Reshaping a helical minibinder against an ArsR-type helix-turn-helix protein

Exposed leucines and aromatic rings lie beside acidic and polar groups at this site, so a binder must cover greasy surface without stranding charges away from water. The target is an HTH arsR-type domain-containing protein, and the binder is a 63-residue minibinder that meets it with two helices. Every structure and binding effect described here is calculated, and none is measured.

Target sequence: MKTPTMPMASELNLTTVCNALGDPVRMKIAHCLASSGEKNCSAFEVDHISKSTLSHHIKILREAGLIRPRIEGKQHFYSLRKEDLNSRFPGLVELILNTTEEYVH

Starting binder: MSKEEISEELSKLSRELTKKLIRMYEKYAKEKGITDKEEKEKKIKKIREDVKKFFKEMDKALS

Predicted complex (target, then binder):
Amino acid sequence: MKTPTMPMASELNLTTVCNALGDPVRMKIAHCLASSGEKNCSAFEVDHISKSTLSHHIKILREAGLIRPRIEGKQHFYSLRKEDLNSRFPGLVELILNTTEEYVH
Amino acid sequence: MSKEEISEELSKLSRELTKKLIRMYEKYAKEKGITDKEEKEKKIKKIREDVKKFFKEMDKALS
Repeated sequence: MKTPTMPMASELNLTTVCNALGDPVRMKIAHCLASSGEKNCSAFEVDHISKSTLSHHIKILREAGLIRPRIEGKQHFYSLRKEDLNSRFPGLVELILNTTEEYVH
Repeated sequence: MSKEEISEELSKLSRELTKKLIRMYEKYAKEKGITDKEEKEKKIKKIREDVKKFFKEMDKALS
């Protein structure tokens, strides 16, 4: 049995989620997914960071339970776990959409 | 965990998230050369309001 890459919905933790969103890159990714839907990892417009740094941020978001991976061939797609987040943390997706509008470019 | 303890934890998380989001905006504003004080104050006020709204919803959901 493989090690879980993201928590089950019942394991979501508000503190971990808030900490994951306490970074500009991770908020930009979360906002992108909340507003645009599923995206390939390469489509994130995060300038001035290395590929390994991006992977680190993705890992944090995935392990916090904010995003879900989907692997298609060699491509990694991500989407926001909107239904789980809405169920466990009502209003969180709206917070991501509304707050990051101020500093997402 | 008692209702009082839950409310105190939510208040703590609200203050911590608000502080982090304000710090992120201020860093962004500095990097972009945004110096208009009124513009920055409006954005910070919006951040506070959005976080307050979210934690008000969480308090209702956990009550």

Each variant is built on the current lead, initially the starting binder, and compared with it. Substitutions always refer to the binder.

Y25R/Y28L/F55A is evaluated for its effect on binding, and the prediction is strongly unfavorable. In the lead, both tyrosines rest on target Y103, Y28 also meets target H105, and F55 grazes target L14 and C18. The variant has no reliable pose, so its contacts are unknown, but removing three aromatic rings plausibly weakens both the interface and the binder's own packing.

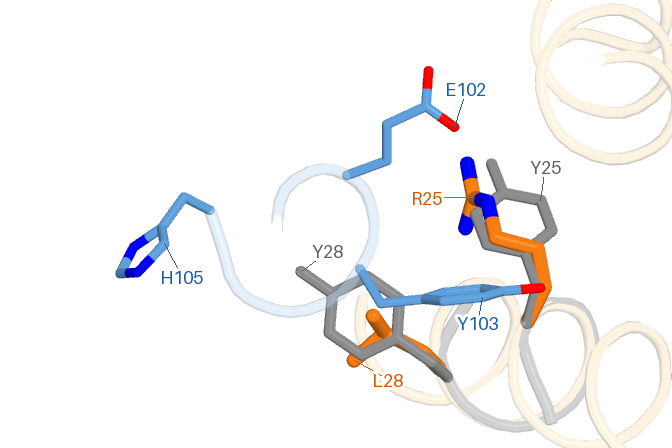
Y28L and Y25R near target E102, Y103 and H105, with old side chains gray, new ones orange and target residues blue. Here and below, any dashes link polar atoms that lie close in one sampled model; the discussion ignores those that don't recur across predictions.

With L13I/I44E/D50L installed, the binder is predicted to prove far inferior, and it cannot be placed with confidence. L13 normally lies against target L14 and T15, D50 skims target L95, N98 and T99, and I44 makes no lasting contact. Branching near the backbone at 13 could spoil the fit, or a charge at 44 could unsettle the fold.

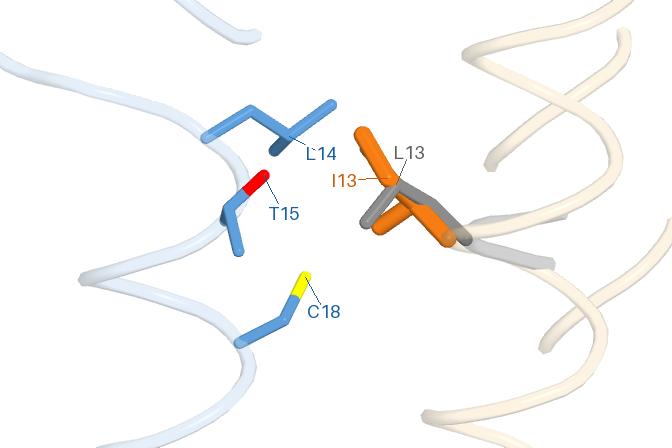
L13I beside target L14, T15 and C18.

For binding to the target, L17D/Y28S/I47V is modelled as highly detrimental, leaving the pose uncertain. L17 brushes target C18 and L95, and I47 brushes target T99 and Y103. Aspartate brings charge into nonpolar surroundings, while serine and valine offer less surface for covering target Y103. Any of these could contribute.

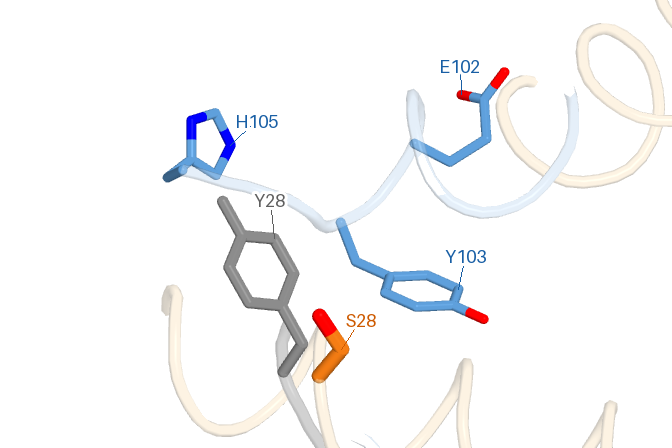
Y28S near target E102, Y103 and H105, with the variant superimposed on the earlier design's pose.

The computed outcome of D50S/F55D is a large loss of binding, with no dependable pose. Both original residues touch the target only lightly. F55, however, sits by the nonpolar target L14 and C18, where a carboxylate would probably be costly to bury.

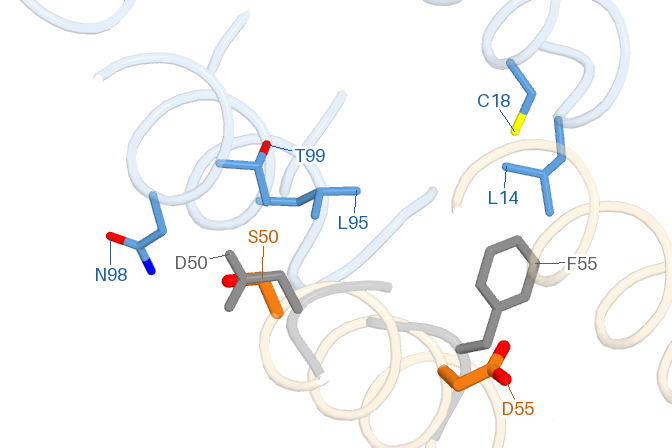
D50S and F55D with target L14, C18, L95, N98 and T99.

Here R23K/D50L is examined. Predicted binding is diminished by it, and the placement is unreliable. R23 in the first helix has no steady partner on the target, and D50 in the second only skirts target L95, N98 and T99. These sparse contacts do not explain the loss.

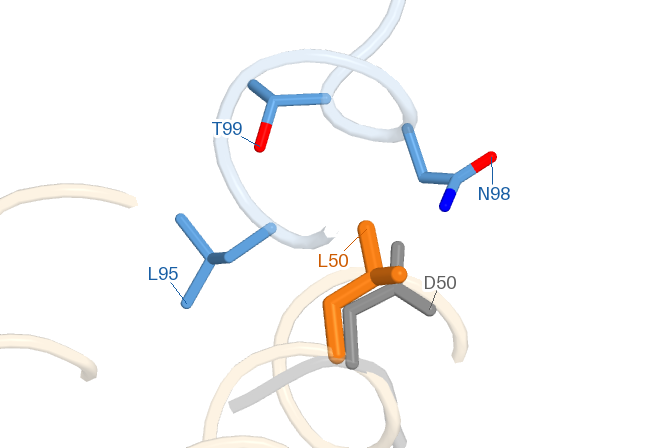
D50L near target L95, N98 and T99.

The modelled affinity conferred by M24I/Y25M/F54E trails that of the current lead by a wide margin, and no convincing pose emerges. M24 spans target G22, D23, P24 and Y103, which Y25 also touches. F54 nestles among target L14, F89, P90, G91, L92 and L95. A charge in that hydrophobic patch is the likeliest problem, though it is not tested alone.

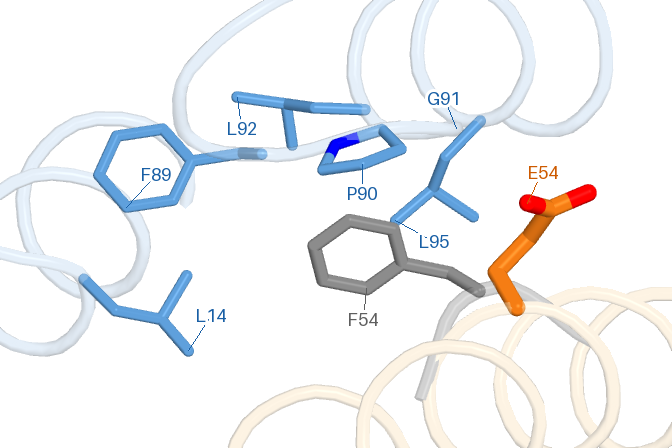
F54E among target L14, F89, P90, G91, L92 and L95, with the variant overlaid on the earlier design's pose.

For E9D/L17M/Y25F, the computed call is strongly unfavorable, with the pose unresolved. E9 grazes target T15, L17 grazes target C18 and L95, and Y25 leans on target Y103. All three substitutions are conservative, and the old contacts offer no clear reason for so large a drop.

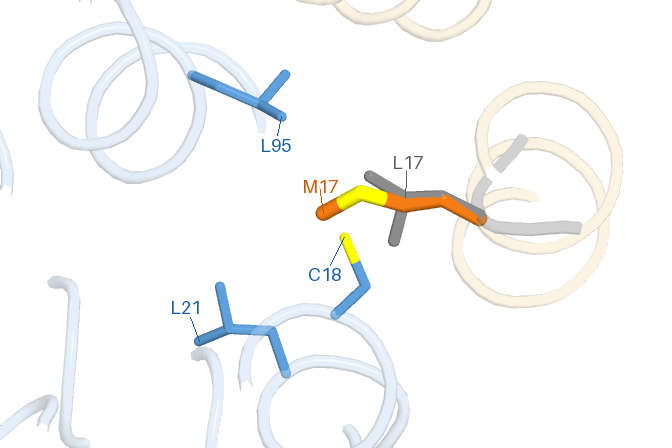
L17M beside target C18, L21 and L95.

Carrying K20Y/D50H/F54L, the binder is expected to bind much more poorly, and it finds no trustworthy position. Rings replace K20, which lies on target G22, and D50, near target L95. Leucine keeps position 54 hydrophobic but may cover less of the patch around target F89 and L92 than a flat phenyl ring does.

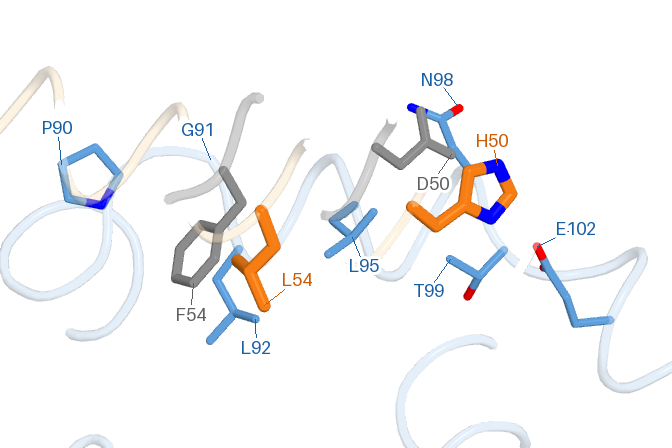
F54L and D50H with target P90, G91, L92, L95, N98, T99 and E102.

K20N/Y28T is predicted to be very detrimental to binding, and its contacts cannot be assigned. Both side chains become shorter. Asparagine may fail to reach across target G22 as lysine does, and threonine probably cannot replace the ring lying against target Y103 and H105.

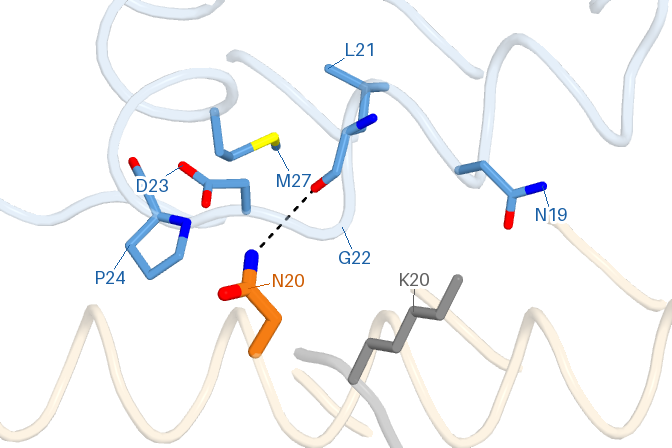
K20N near target N19, L21, G22, D23, P24 and M27.

The modelled outcome of L10M/K43T/K46A is a steep loss of binding, without a settled pose. L10 and K46 lightly touch target L14 and N98, respectively, while K43 forms a salt bridge with target E102. Threonine cannot make that ion pair, and losing both lysines likely makes the second helix a poorer match for this acidic spot.

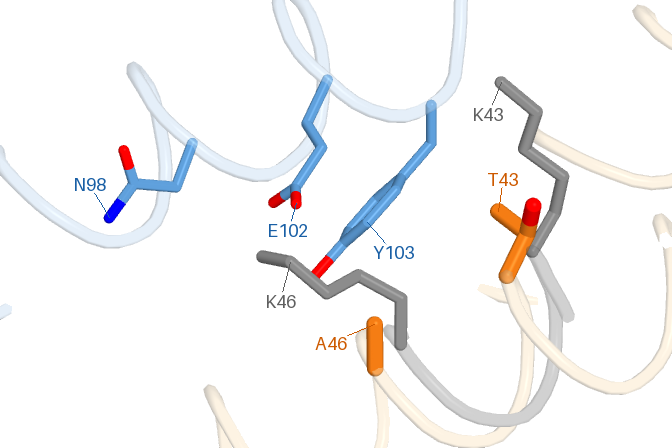
K43T and K46A near target N98, E102 and Y103.

Next, K20W/Y28F/K43Y is examined. Computed binding is sharply diminished, and the model cannot settle on a placement. Tryptophan adds bulk by target G22, phenylalanine drops the hydroxyl near target Y103, and tyrosine removes the charge paired with target E102. Extra aromatic surface does not seem to compensate.

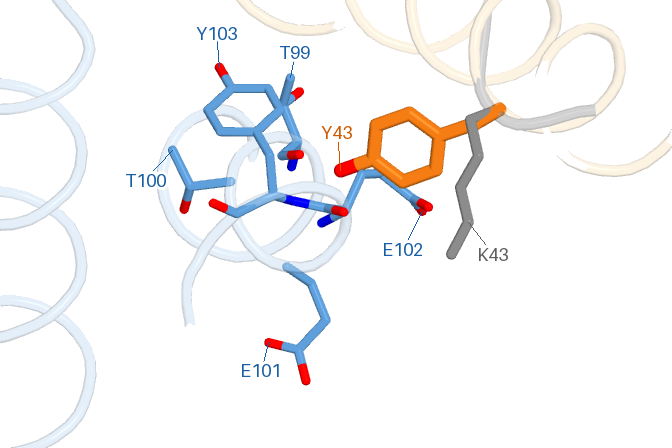
K43Y near target T99, T100, E101, E102 and Y103, with the variant superimposed on the earlier design's pose.

The predicted affinity of L17I/L21F/F54Y falls far behind the current lead's, and its pose is doubtful. Binder L17 and L21 make glancing contacts, the former with target C18 and L95, the latter with target M27, T99 and Y103. Reshaping them may crowd the interface, or the new hydroxyl at 54 may be ill suited to its nonpolar neighbors.

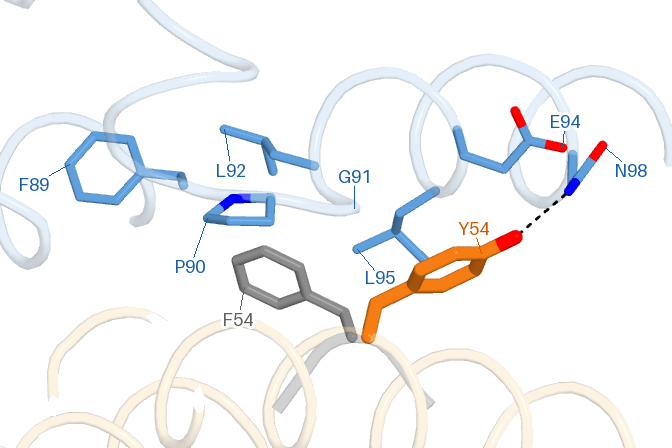
F54Y with target F89, P90, G91, L92, E94, L95 and N98.

On E9V/Y25V/K43A, the modelled verdict is strongly unfavorable, with no credible pose. E9 only brushes target T15, but Y25 contacts target Y103 and K43 pairs with target E102. Valine has less reach than tyrosine and alanine has no charge, so this end of the interface may lose its hold.

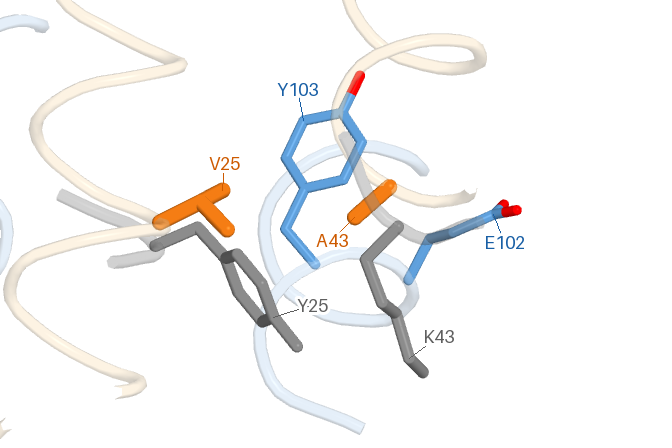
K43A and Y25V beside target E102 and Y103.

With M24I/K43R installed, the design is predicted to be a superior binder, and it becomes the current lead. I24 keeps methionine's contacts with target D23, P24 and Y103, though not G22. R43 retains the salt bridge to target E102 without lysine's packing there. Isoleucine's stiffness or arginine's broader hydrogen bonding may help, but the contacts do not reveal which. The earlier loss involving M24I now seems more likely due to its companions.

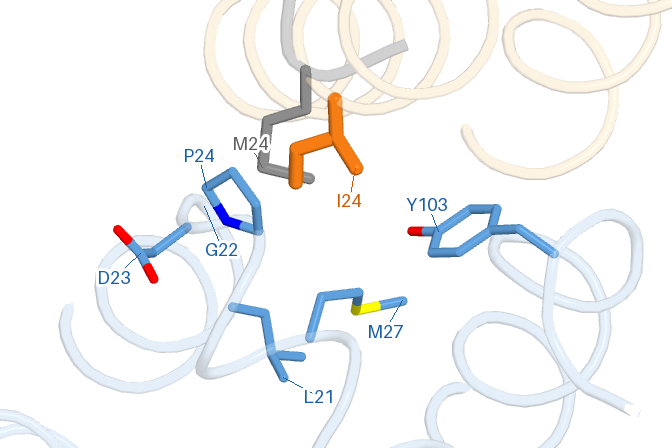
M24I near target L21, G22, D23, P24, M27 and Y103.

For binding to the target, K46R/E57R/A61F is computed to be beneficial, and all three substitutions are carried forward. E57 only grazed target P90, whereas R57 lies against it and forms a salt bridge with target E94. F61 also covers target P90, where alanine had no steady contact. R46 loses lysine's light touch on target N98, and M58 loses a contact with target L14. The gain plausibly comes from reversing the charge near an acid and stacking a ring against proline.

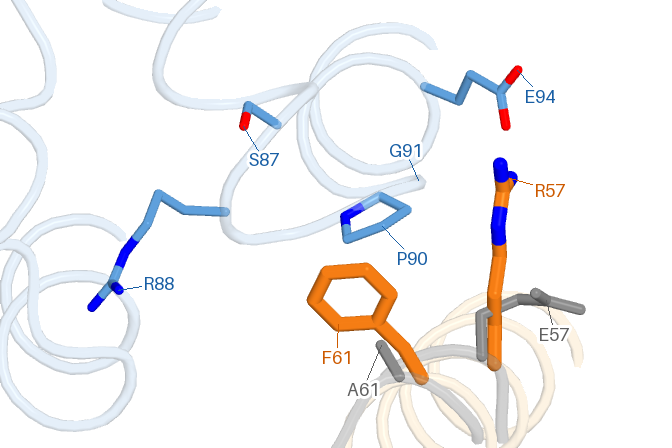
E57R and A61F with target S87, R88, P90, G91 and E94.

The predicted outcome of M1P/Y25L/D50L is a gain in binding, making this the current lead. Position 1 stays clear of the target. Y25 had no steady contact in the preceding lead, but L25 rests on target Y103, and L50 lies against target N98, which aspartate only skimmed. I24 gains packing on target G22 and Y103, and Y28 on target V104, suggesting a snugger first helix. D50L also appeared in two losing variants, so any benefit from it may depend on the surrounding sequence.

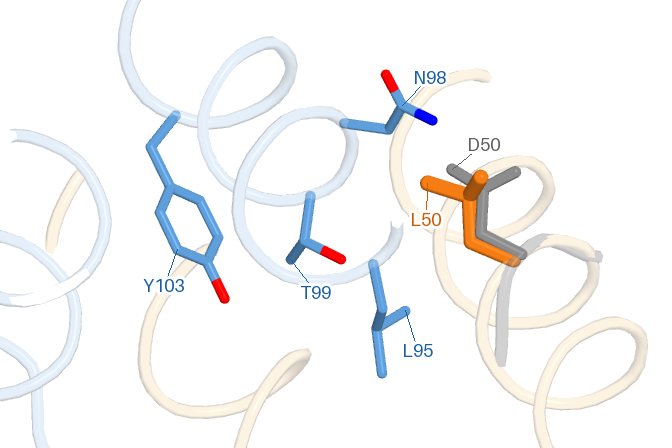
D50L beside target L95, N98, T99 and Y103.

Now L21K/L50I/F61Y is examined. Modelled binding is greatly diminished, the binder adopts a different pose, and the lead is retained. Binder L21 had packed on target T99, with a backbone hydrogen bond to target Y103. K21 instead hydrogen-bonds to the backbone of target G22 and pairs with target D23. Position 50 moves from target N98 to P24, and position 61 from target P90 to E94 and L95. The new polar bonds apparently cannot repay the disrupted packing.

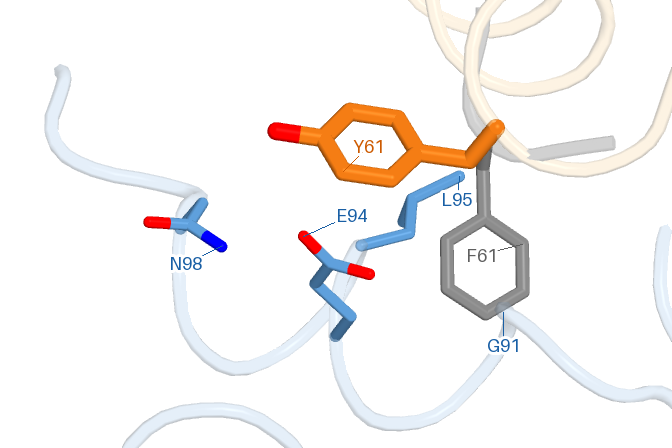
F61Y near target G91, E94, L95 and N98, with the earlier binder superimposed on the variant's pose.

The best design overall carries M1P/M24I/Y25L/K43R/K46R/D50L/E57R/A61F. It is predicted to bind far better than the starting binder, with a confidently modelled interface.

Final binder: PSKEEISEELSKLSRELTKKLIRILEKYAKEKGITDKEEKEKRIKRIRELVKKFFKRMDKFLS

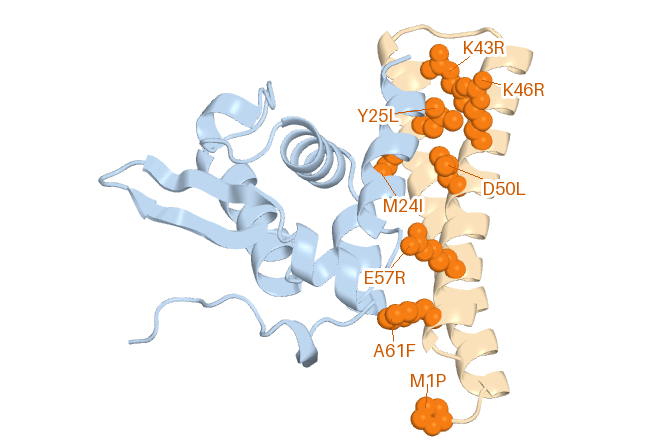
The whole final complex, with the target pale blue, the binder pale orange and side chains that differ from the start as orange spheres.

The predictions favor nonpolar packing flanked by positive charge, although no substitution was tested alone. On the binder's second helix, F54 covers the patch around target L14, F89, L92 and L95, supported by M58 on target F89, F61 on target P90 and L50 on target N98. On the first, L13 and L17 meet target L14, T15 and C18, while K20 hydrogen-bonds to target N19. Binder L21, I24, L25 and Y28 gather around target Y103, with Y28 also hydrogen-bonding to its backbone.

Arginines suit the acidic edges. In the final model, binder R57 pairs with target E94, R46 takes over the salt bridge to target E102, and R43 hydrogen-bonds to the backbone of target E102 and H105. The predictions argue against putting charge at binder positions 17, 21, 54 or 55, removing the positive charge at 43, or replacing Y28 or F54, even with a similar aromatic ring.